The site on this profilin, from a bdelloid rotifer, posed a problem of mixed chemistry. Helices near the two ends of the chain presented aromatic and sulfur-bearing side chains among polar amides, so a nanobody had to cover greasy surface without stranding hydrogen-bonding groups. All structures and binding effects here were computed, not measured.

Target: MSGWDQYITNLTSQGITHAGIFGADGSRWAASPNFPNIDNIRDELPKAFSSSPSGILVNGEKYIFIRSAENFAILRKSADGMVVVKLNQAYIVSIGVNQKPEMIIGATSKMGEYLKNCGF

Starting nanobody, numbered sequentially rather than by an antibody scheme: QVQLQESGGGLVQPGGSLRLSCAASGFKRGLVAMGWFRQAPGKEREFVAASYMFLGTTNYADSVKGRFTISTDNAKNTVYLQMNSLNSGDTAVYYCAALRRAGGDISKEESYDYWGQGTQVTVSS

The predicted pose of the binder on its target:
Amino acid sequence: MSGWDQYITNLTSQGITHAGIFGADGSRWAASPNFPNIDNIRDELPKAFSSSPSGILVNGEKYIFIRSAENFAILRKSADGMVVVKLNQAYIVSIGVNQKPEMIIGATSKMGEYLKNCGF
Amino acid sequence: QVQLQESGGGLVQPGGSLRLSCAASGFKRGLVAMGWFRQAPGKEREFVAASYMFLGTTNYADSVKGRFTISTDNAKNTVYLQMNSLNSGDTAVYYCAALRRAGGDISKEESYDYWGQGTQVTVSS
Repeated sequence: MSGWDQYITNLTSQGITHAGIFGADGSRWAASPNFPNIDNIRDELPKAFSSSPSGILVNGEKYIFIRSAENFAILRKSADGMVVVKLNQAYIVSIGVNQKPEMIIGATSKMGEYLKNCGF
Repeated sequence: QVQLQESGGGLVQPGGSLRLSCAASGFKRGLVAMGWFRQAPGKEREFVAASYMFLGTTNYADSVKGRFTISTDNAKNTVYLQMNSLNSGDTAVYYCAALRRAGGDISKEESYDYWGQGTQVTVSS
């Protein structure tokens, strides 16, 4: 079991439907069971942090960009929320089925801040 | 300089208790995990207990489950080991260890990057 799996379990144990950590190179470091497919992870996740932010495709469906700060982005698809937290080497992605982004941003951002302070 | 400072070791009678502490200093960044290992005379160093600093998840060697409790103070980068119901098999030098990388198994010695000098625990009747 990789040490990254413990961080995913922490997020899902707080009620977040899907959680994953993906390297900036597109590699999957860890993800919860049945985490939805993000098309071209390397190309898609940075879109939310670009100078002209846009949505992210997940299983061919678009999560619409809402807003971002330096280290996190908030997206939404109907009743589902998505939070992407940017680290130095990776992204933490939380998706909440029937969960507003507000319900998942706190846990995801707190973990991201900690891991970034550890040098990730 | 990075330092791990153990304290709390000593001589105790069988059935007694001790509380070990280990403070990590000199780190510019947060620690992923801290743990305790021990080495008895003539034996290999073995895992005792460890905790993820942020997550709070713990792991214990079978030989100490129910008797030892690991706890942490994340704000102080400090780990504690409460040792109850001590017996002669617990006599060893206890080492504190710290892990900065997130990918390793916290029960494995090779996952740890930093080590303390050790503190002696002696259980004798």

## Mutant 1

R29->Y in CDR1 and L55->H in CDR2 replaced residues lying against target C118 and G119, and target Q6, Y7 and N10, respectively. The predicted effect on binding was unfavorable. Y29 kept the same partners and binder R100 gained a hydrogen bond to the C118 backbone, but H55 lost Q6. Neither replacement could be blamed alone.

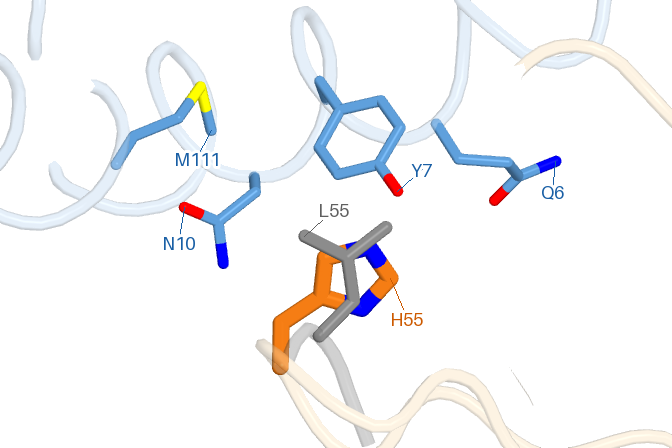
L55->H beside target Q6, Y7 and N10, with the old side chain gray, the new orange and the target blue. Dashes in these pictures mark polar contacts in a single prediction; the discussion ignores those that don't recur across predictions.

## Mutant 2

F54->V removed a ring from target K110, M111 and Y114, while A102->W enlarged a CDR3 residue touching target W4 and F120. Predicted recognition was far poorer. No reliable pose emerged, leaving no contacts to interpret.

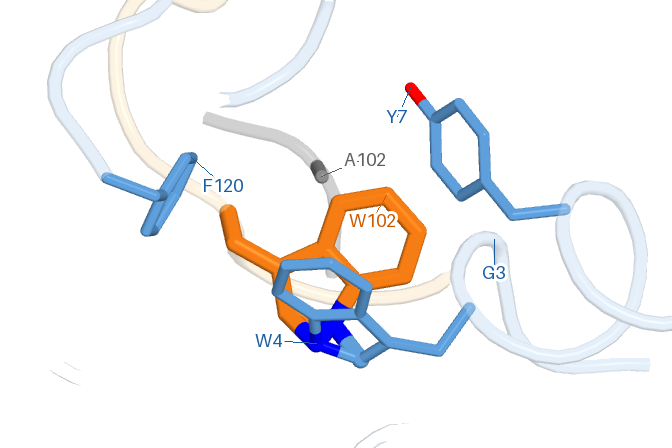
A102->W beside target G3, W4, Y7 and F120.

## Mutant 3

L55->V shortened the side chain resting on target Q6, Y7 and N10. With it in place, predicted binding was stronger, and this mutant became the incumbent. Valine kept those partners, and binder T57 now reached Q6. The compact side chain may have let CDR2 settle closer.

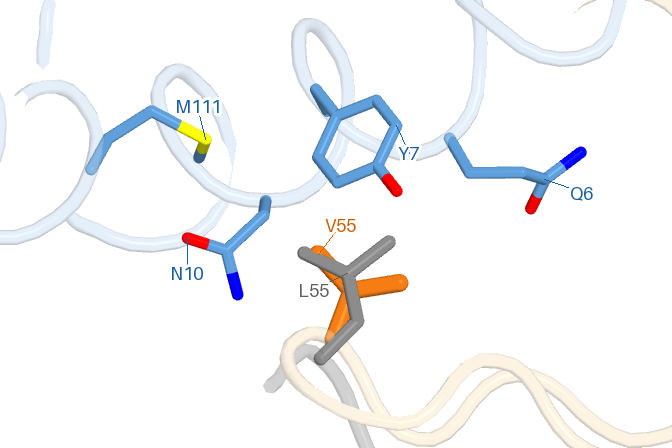
L55->V beside target Q6, Y7 and N10.

## Mutant 4

G30->P altered a residue whose backbone hydrogen-bonded to that of target N117, and F54->Q replaced the ring on target K110, M111 and Y114. The complex was predicted to form far less readily. Its geometry was uncertain. Proline lacks a backbone NH and glutamine is polar, so either could have disrupted the fit.

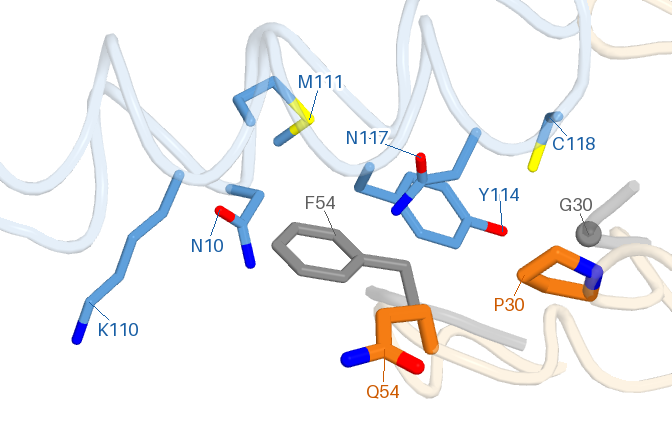
G30->P and F54->Q beside target K110, M111, Y114 and N117.

## Mutant 5

G30->A, at the backbone link to target N117, came with Y52->Q, whose old ring touched target Q6. Predicted binding went sharply downward. A30 kept the link and added packing on target Y114, N117 and C118, and Q52 hydrogen-bonded to Q6, but binder V32 lost target F120. Losing the ring may have outweighed the gains.

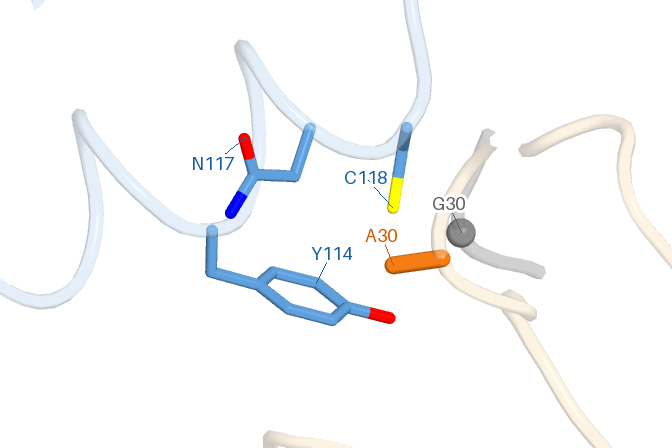
G30->A beside target Y114, N117 and C118.

## Mutant 6

F54->W enlarged the ring against target K110, M111 and Y114. Predicted binding held steady, and the incumbent kept F54. Tryptophan met the same partners, though binder V55 lost target Q6. The patch apparently accepted a larger aromatic without rewarding it.

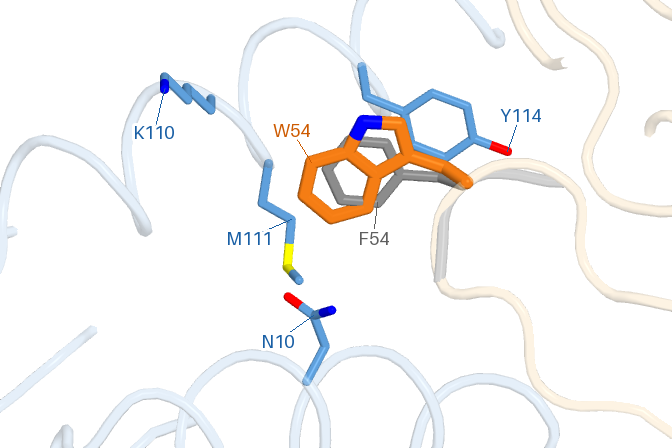
F54->W beside target K110, M111 and Y114.

## Mutant 7

R29->Y changed the contact with target C118 and G119, and L31->E changed a residue whose backbone hydrogen-bonded to target Y114. The computed effect was strongly unfavorable. The bond survived and Y29 added target N117, so the contacts did not explain it. An acid near nonpolar surface was one possible cost.

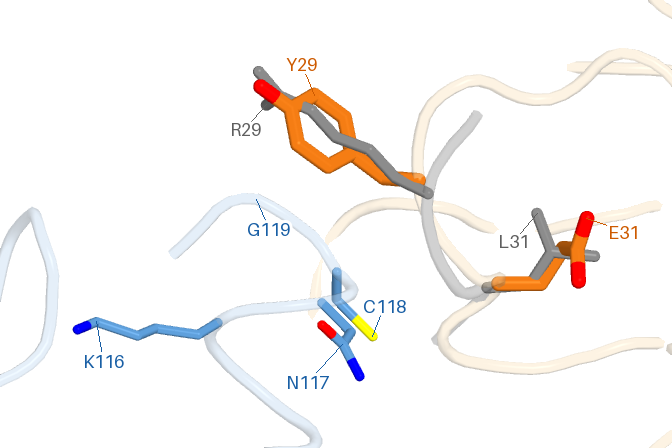
R29->Y and L31->E beside target N117, C118 and G119.

## Mutant 8

R29->I alone replaced the arginine lying along target C118 and G119. Modelled recognition was poorer. Isoleucine retained only C118, suggesting that a shorter, branched side chain lacked the reach for G119.

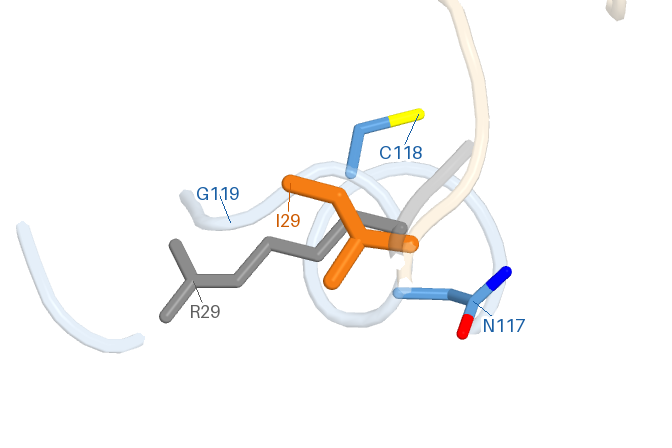
R29->I beside target N117, C118 and G119.

## Mutant 9

F54->G deleted the side chain covering target K110, M111 and Y114. Predicted binding was much weaker than for the incumbent. The nanobody could not be placed with confidence. This lone replacement implicated the ring as an anchor, though glycine may also have loosened the loop.

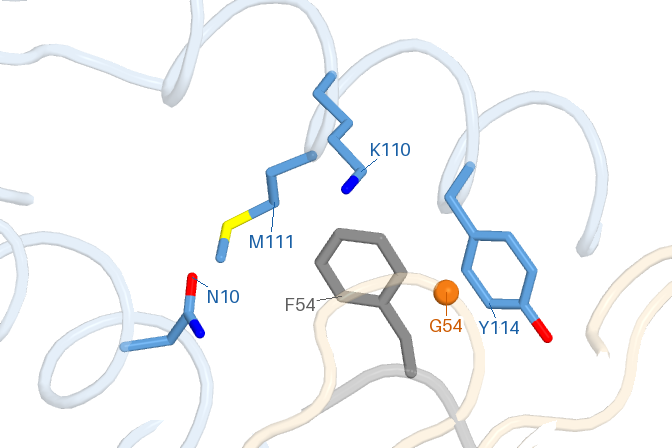
F54->G beside target K110, M111 and Y114.

## Mutant 10

M53->L changed a residue that only grazed target Y114, and A102->P changed one seated on target W4 and F120. The complex was predicted to form more readily, and both joined the incumbent. L53 stayed marginal, whereas P102 added target G3 and Y7. Binder R101 gained F120 as binder V32 lost it. Proline plausibly filled the space and stiffened CDR3, but its share was not isolated.

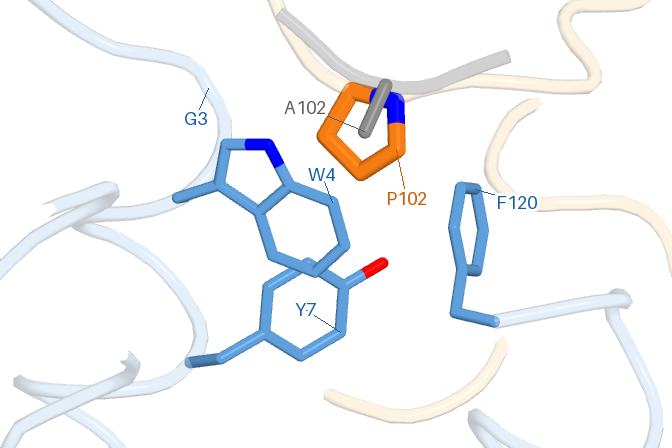
A102->P beside target G3, W4, Y7 and F120.

## Mutant 11

V32->T altered a residue skimming target Y7, Y114 and F120, while Y52->G removed the ring on target Q6. Predicted binding moved downward. T32 reached target C118 and binder F54 gained Y7, but G52 held no lasting contact. As in mutant 5, losing tyrosine was a plausible cause.

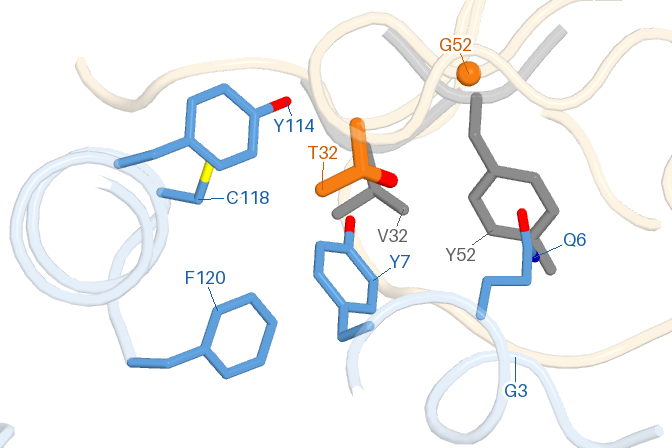
V32->T and Y52->G beside target Q6, Y7, C118 and F120.

## Mutant 12

G30->A returned at the link to target N117, now with G104->A at a position without stable target contact. Predicted binding weakened. A30 packed as in mutant 5, and A104 brushed target G3. Binder P102 traded G3 for target L115, and binder R101 lost target F120, hinting that the methyl at 104 had shifted CDR3.

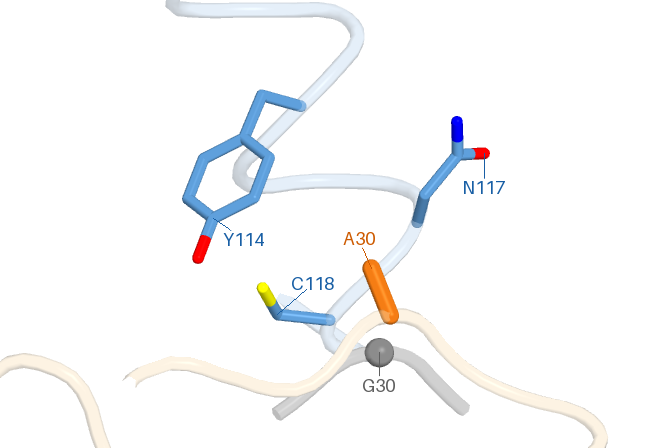
G30->A beside target Y114, N117 and C118.

## Mutant 13

R101->L and P102->W replaced neighbors that shared target F120, with proline also touching target G3, W4 and Y7. The predicted effect was strongly unfavorable. L101 had no steady partner, and W102 lost W4 and F120. Tryptophan was probably too bulky here, consistent with mutant 2, though it was never tried alone.

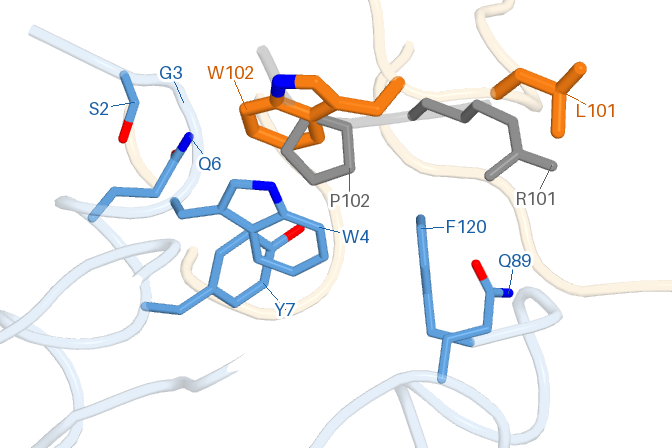
R101->L and P102->W beside target G3, W4, Y7 and F120.

## Mutant 14

G30->W added bulk at the link to target N117, and F54->M replaced the ring on target K110, M111 and Y114. Modelled recognition was poorer. M54 kept those partners, while W30 kept the link and packed against target Y114, N117 and C118. The contacts offered no clear explanation, though flexible methionine may have fitted less well than a flat ring.

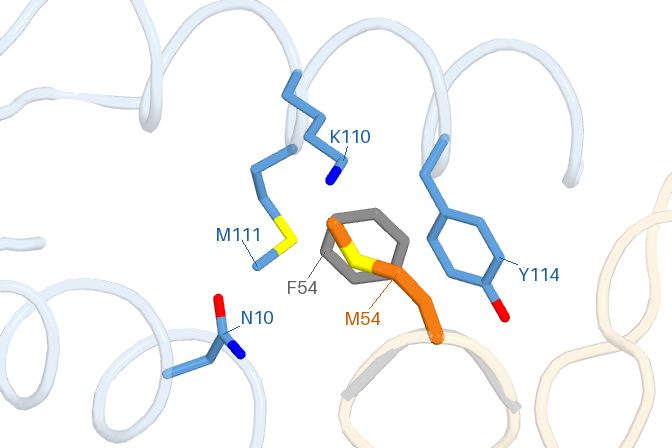
F54->M beside target K110, M111 and Y114.

## Mutant 15

R29->W changed the residue on target C118 and G119, and G104->S changed one with no stable partner. Predicted binding roughly matched the incumbent's, so neither was kept. W29 spanned the same residues, S104 stayed free, and binder R100 hydrogen-bonded to the C118 backbone. Charge at position 29 therefore seemed dispensable.

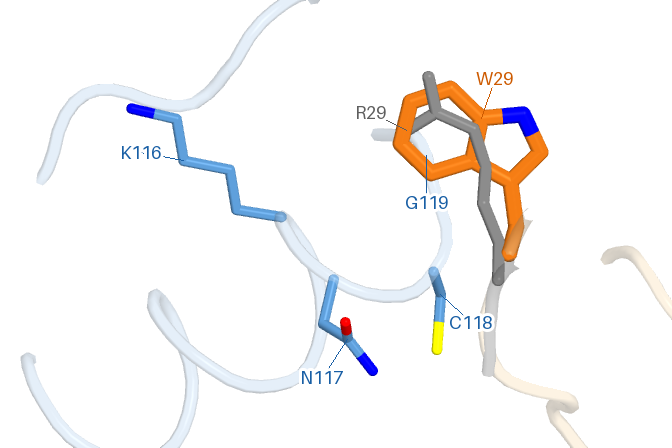
R29->W beside target N117, C118 and G119.

## Mutant 16

F54->M again replaced the ring on target K110, M111 and Y114, while T57->Y replaced a threonine by now hydrogen-bonded to target Q6. Predicted binding turned steeply downward. M54 lost M111, and Y57 touched Q6 without the bond. Both losses may have contributed.

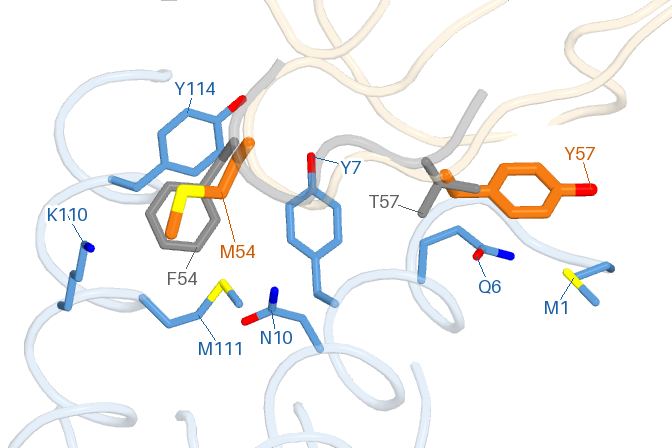
F54->M and T57->Y beside target Q6, K110, M111 and Y114.

## Mutant 17

G30->A, at the link to target N117, was paired with G103->A, whose glycine by now only brushed target S2 and G3. Predicted binding improved, and both were kept. A30 preserved the link and packed against target N117 and C118, while A103 only grazed G3. Extra packing or reduced loop flexibility may have helped, but the earlier G30->A mutants showed that the result depended on context.

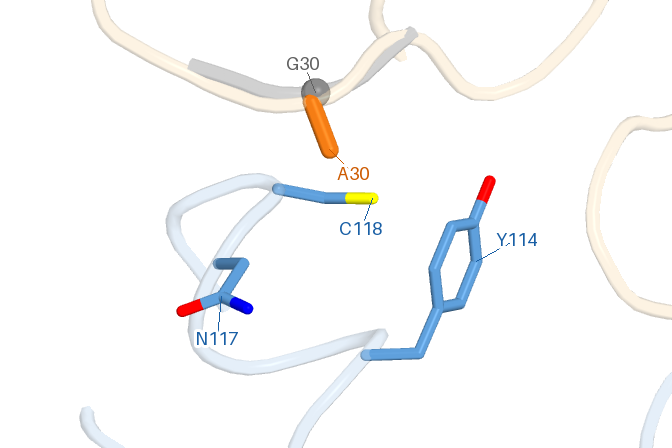
G30->A beside target Y114, N117 and C118.

## What the predictions favored

The best design, mutant 17, carried G30->A, M53->L, L55->V, A102->P and G103->A. It was predicted to bind far better than the start, with a confidently modelled interface.

Final nanobody: QVQLQESGGGLVQPGGSLRLSCAASGFKRALVAMGWFRQAPGKEREFVAASYLFVGTTNYADSVKGRFTISTDNAKNTVYLQMNSLNSGDTAVYYCAALRRPAGDISKEESYDYWGQGTQVTVSS

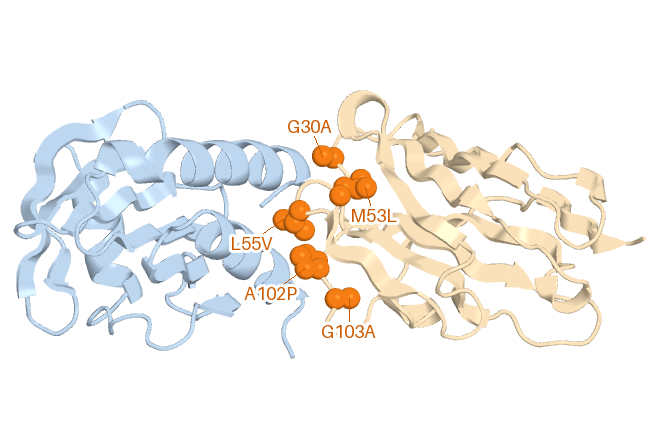
The final complex, with the target pale blue, the binder pale orange and the changed side chains as orange spheres.

The predictions favored an aromatic ring at binder position 54 against target K110, M111 and Y114, and compact valine at 55 against target Y7 and N10. With less certainty, because the replacements were paired, they favored proline at 102 among target W4, Y7 and F120, binder R101 on F120, and binder Y52 and T57 around target Q6. In CDR1, they favored a side chain at 29 long enough to reach target G119, a small residue at 30, and backbone hydrogen bonds to target N117 and Y114.

They disfavored losing the ring at 54 and, in paired replacements, losing Y52 or introducing glutamate at 31 or tryptophan at 102. Added contacts alone did not ensure better predicted binding; the gains came from modest changes in shape around a preserved aromatic anchor.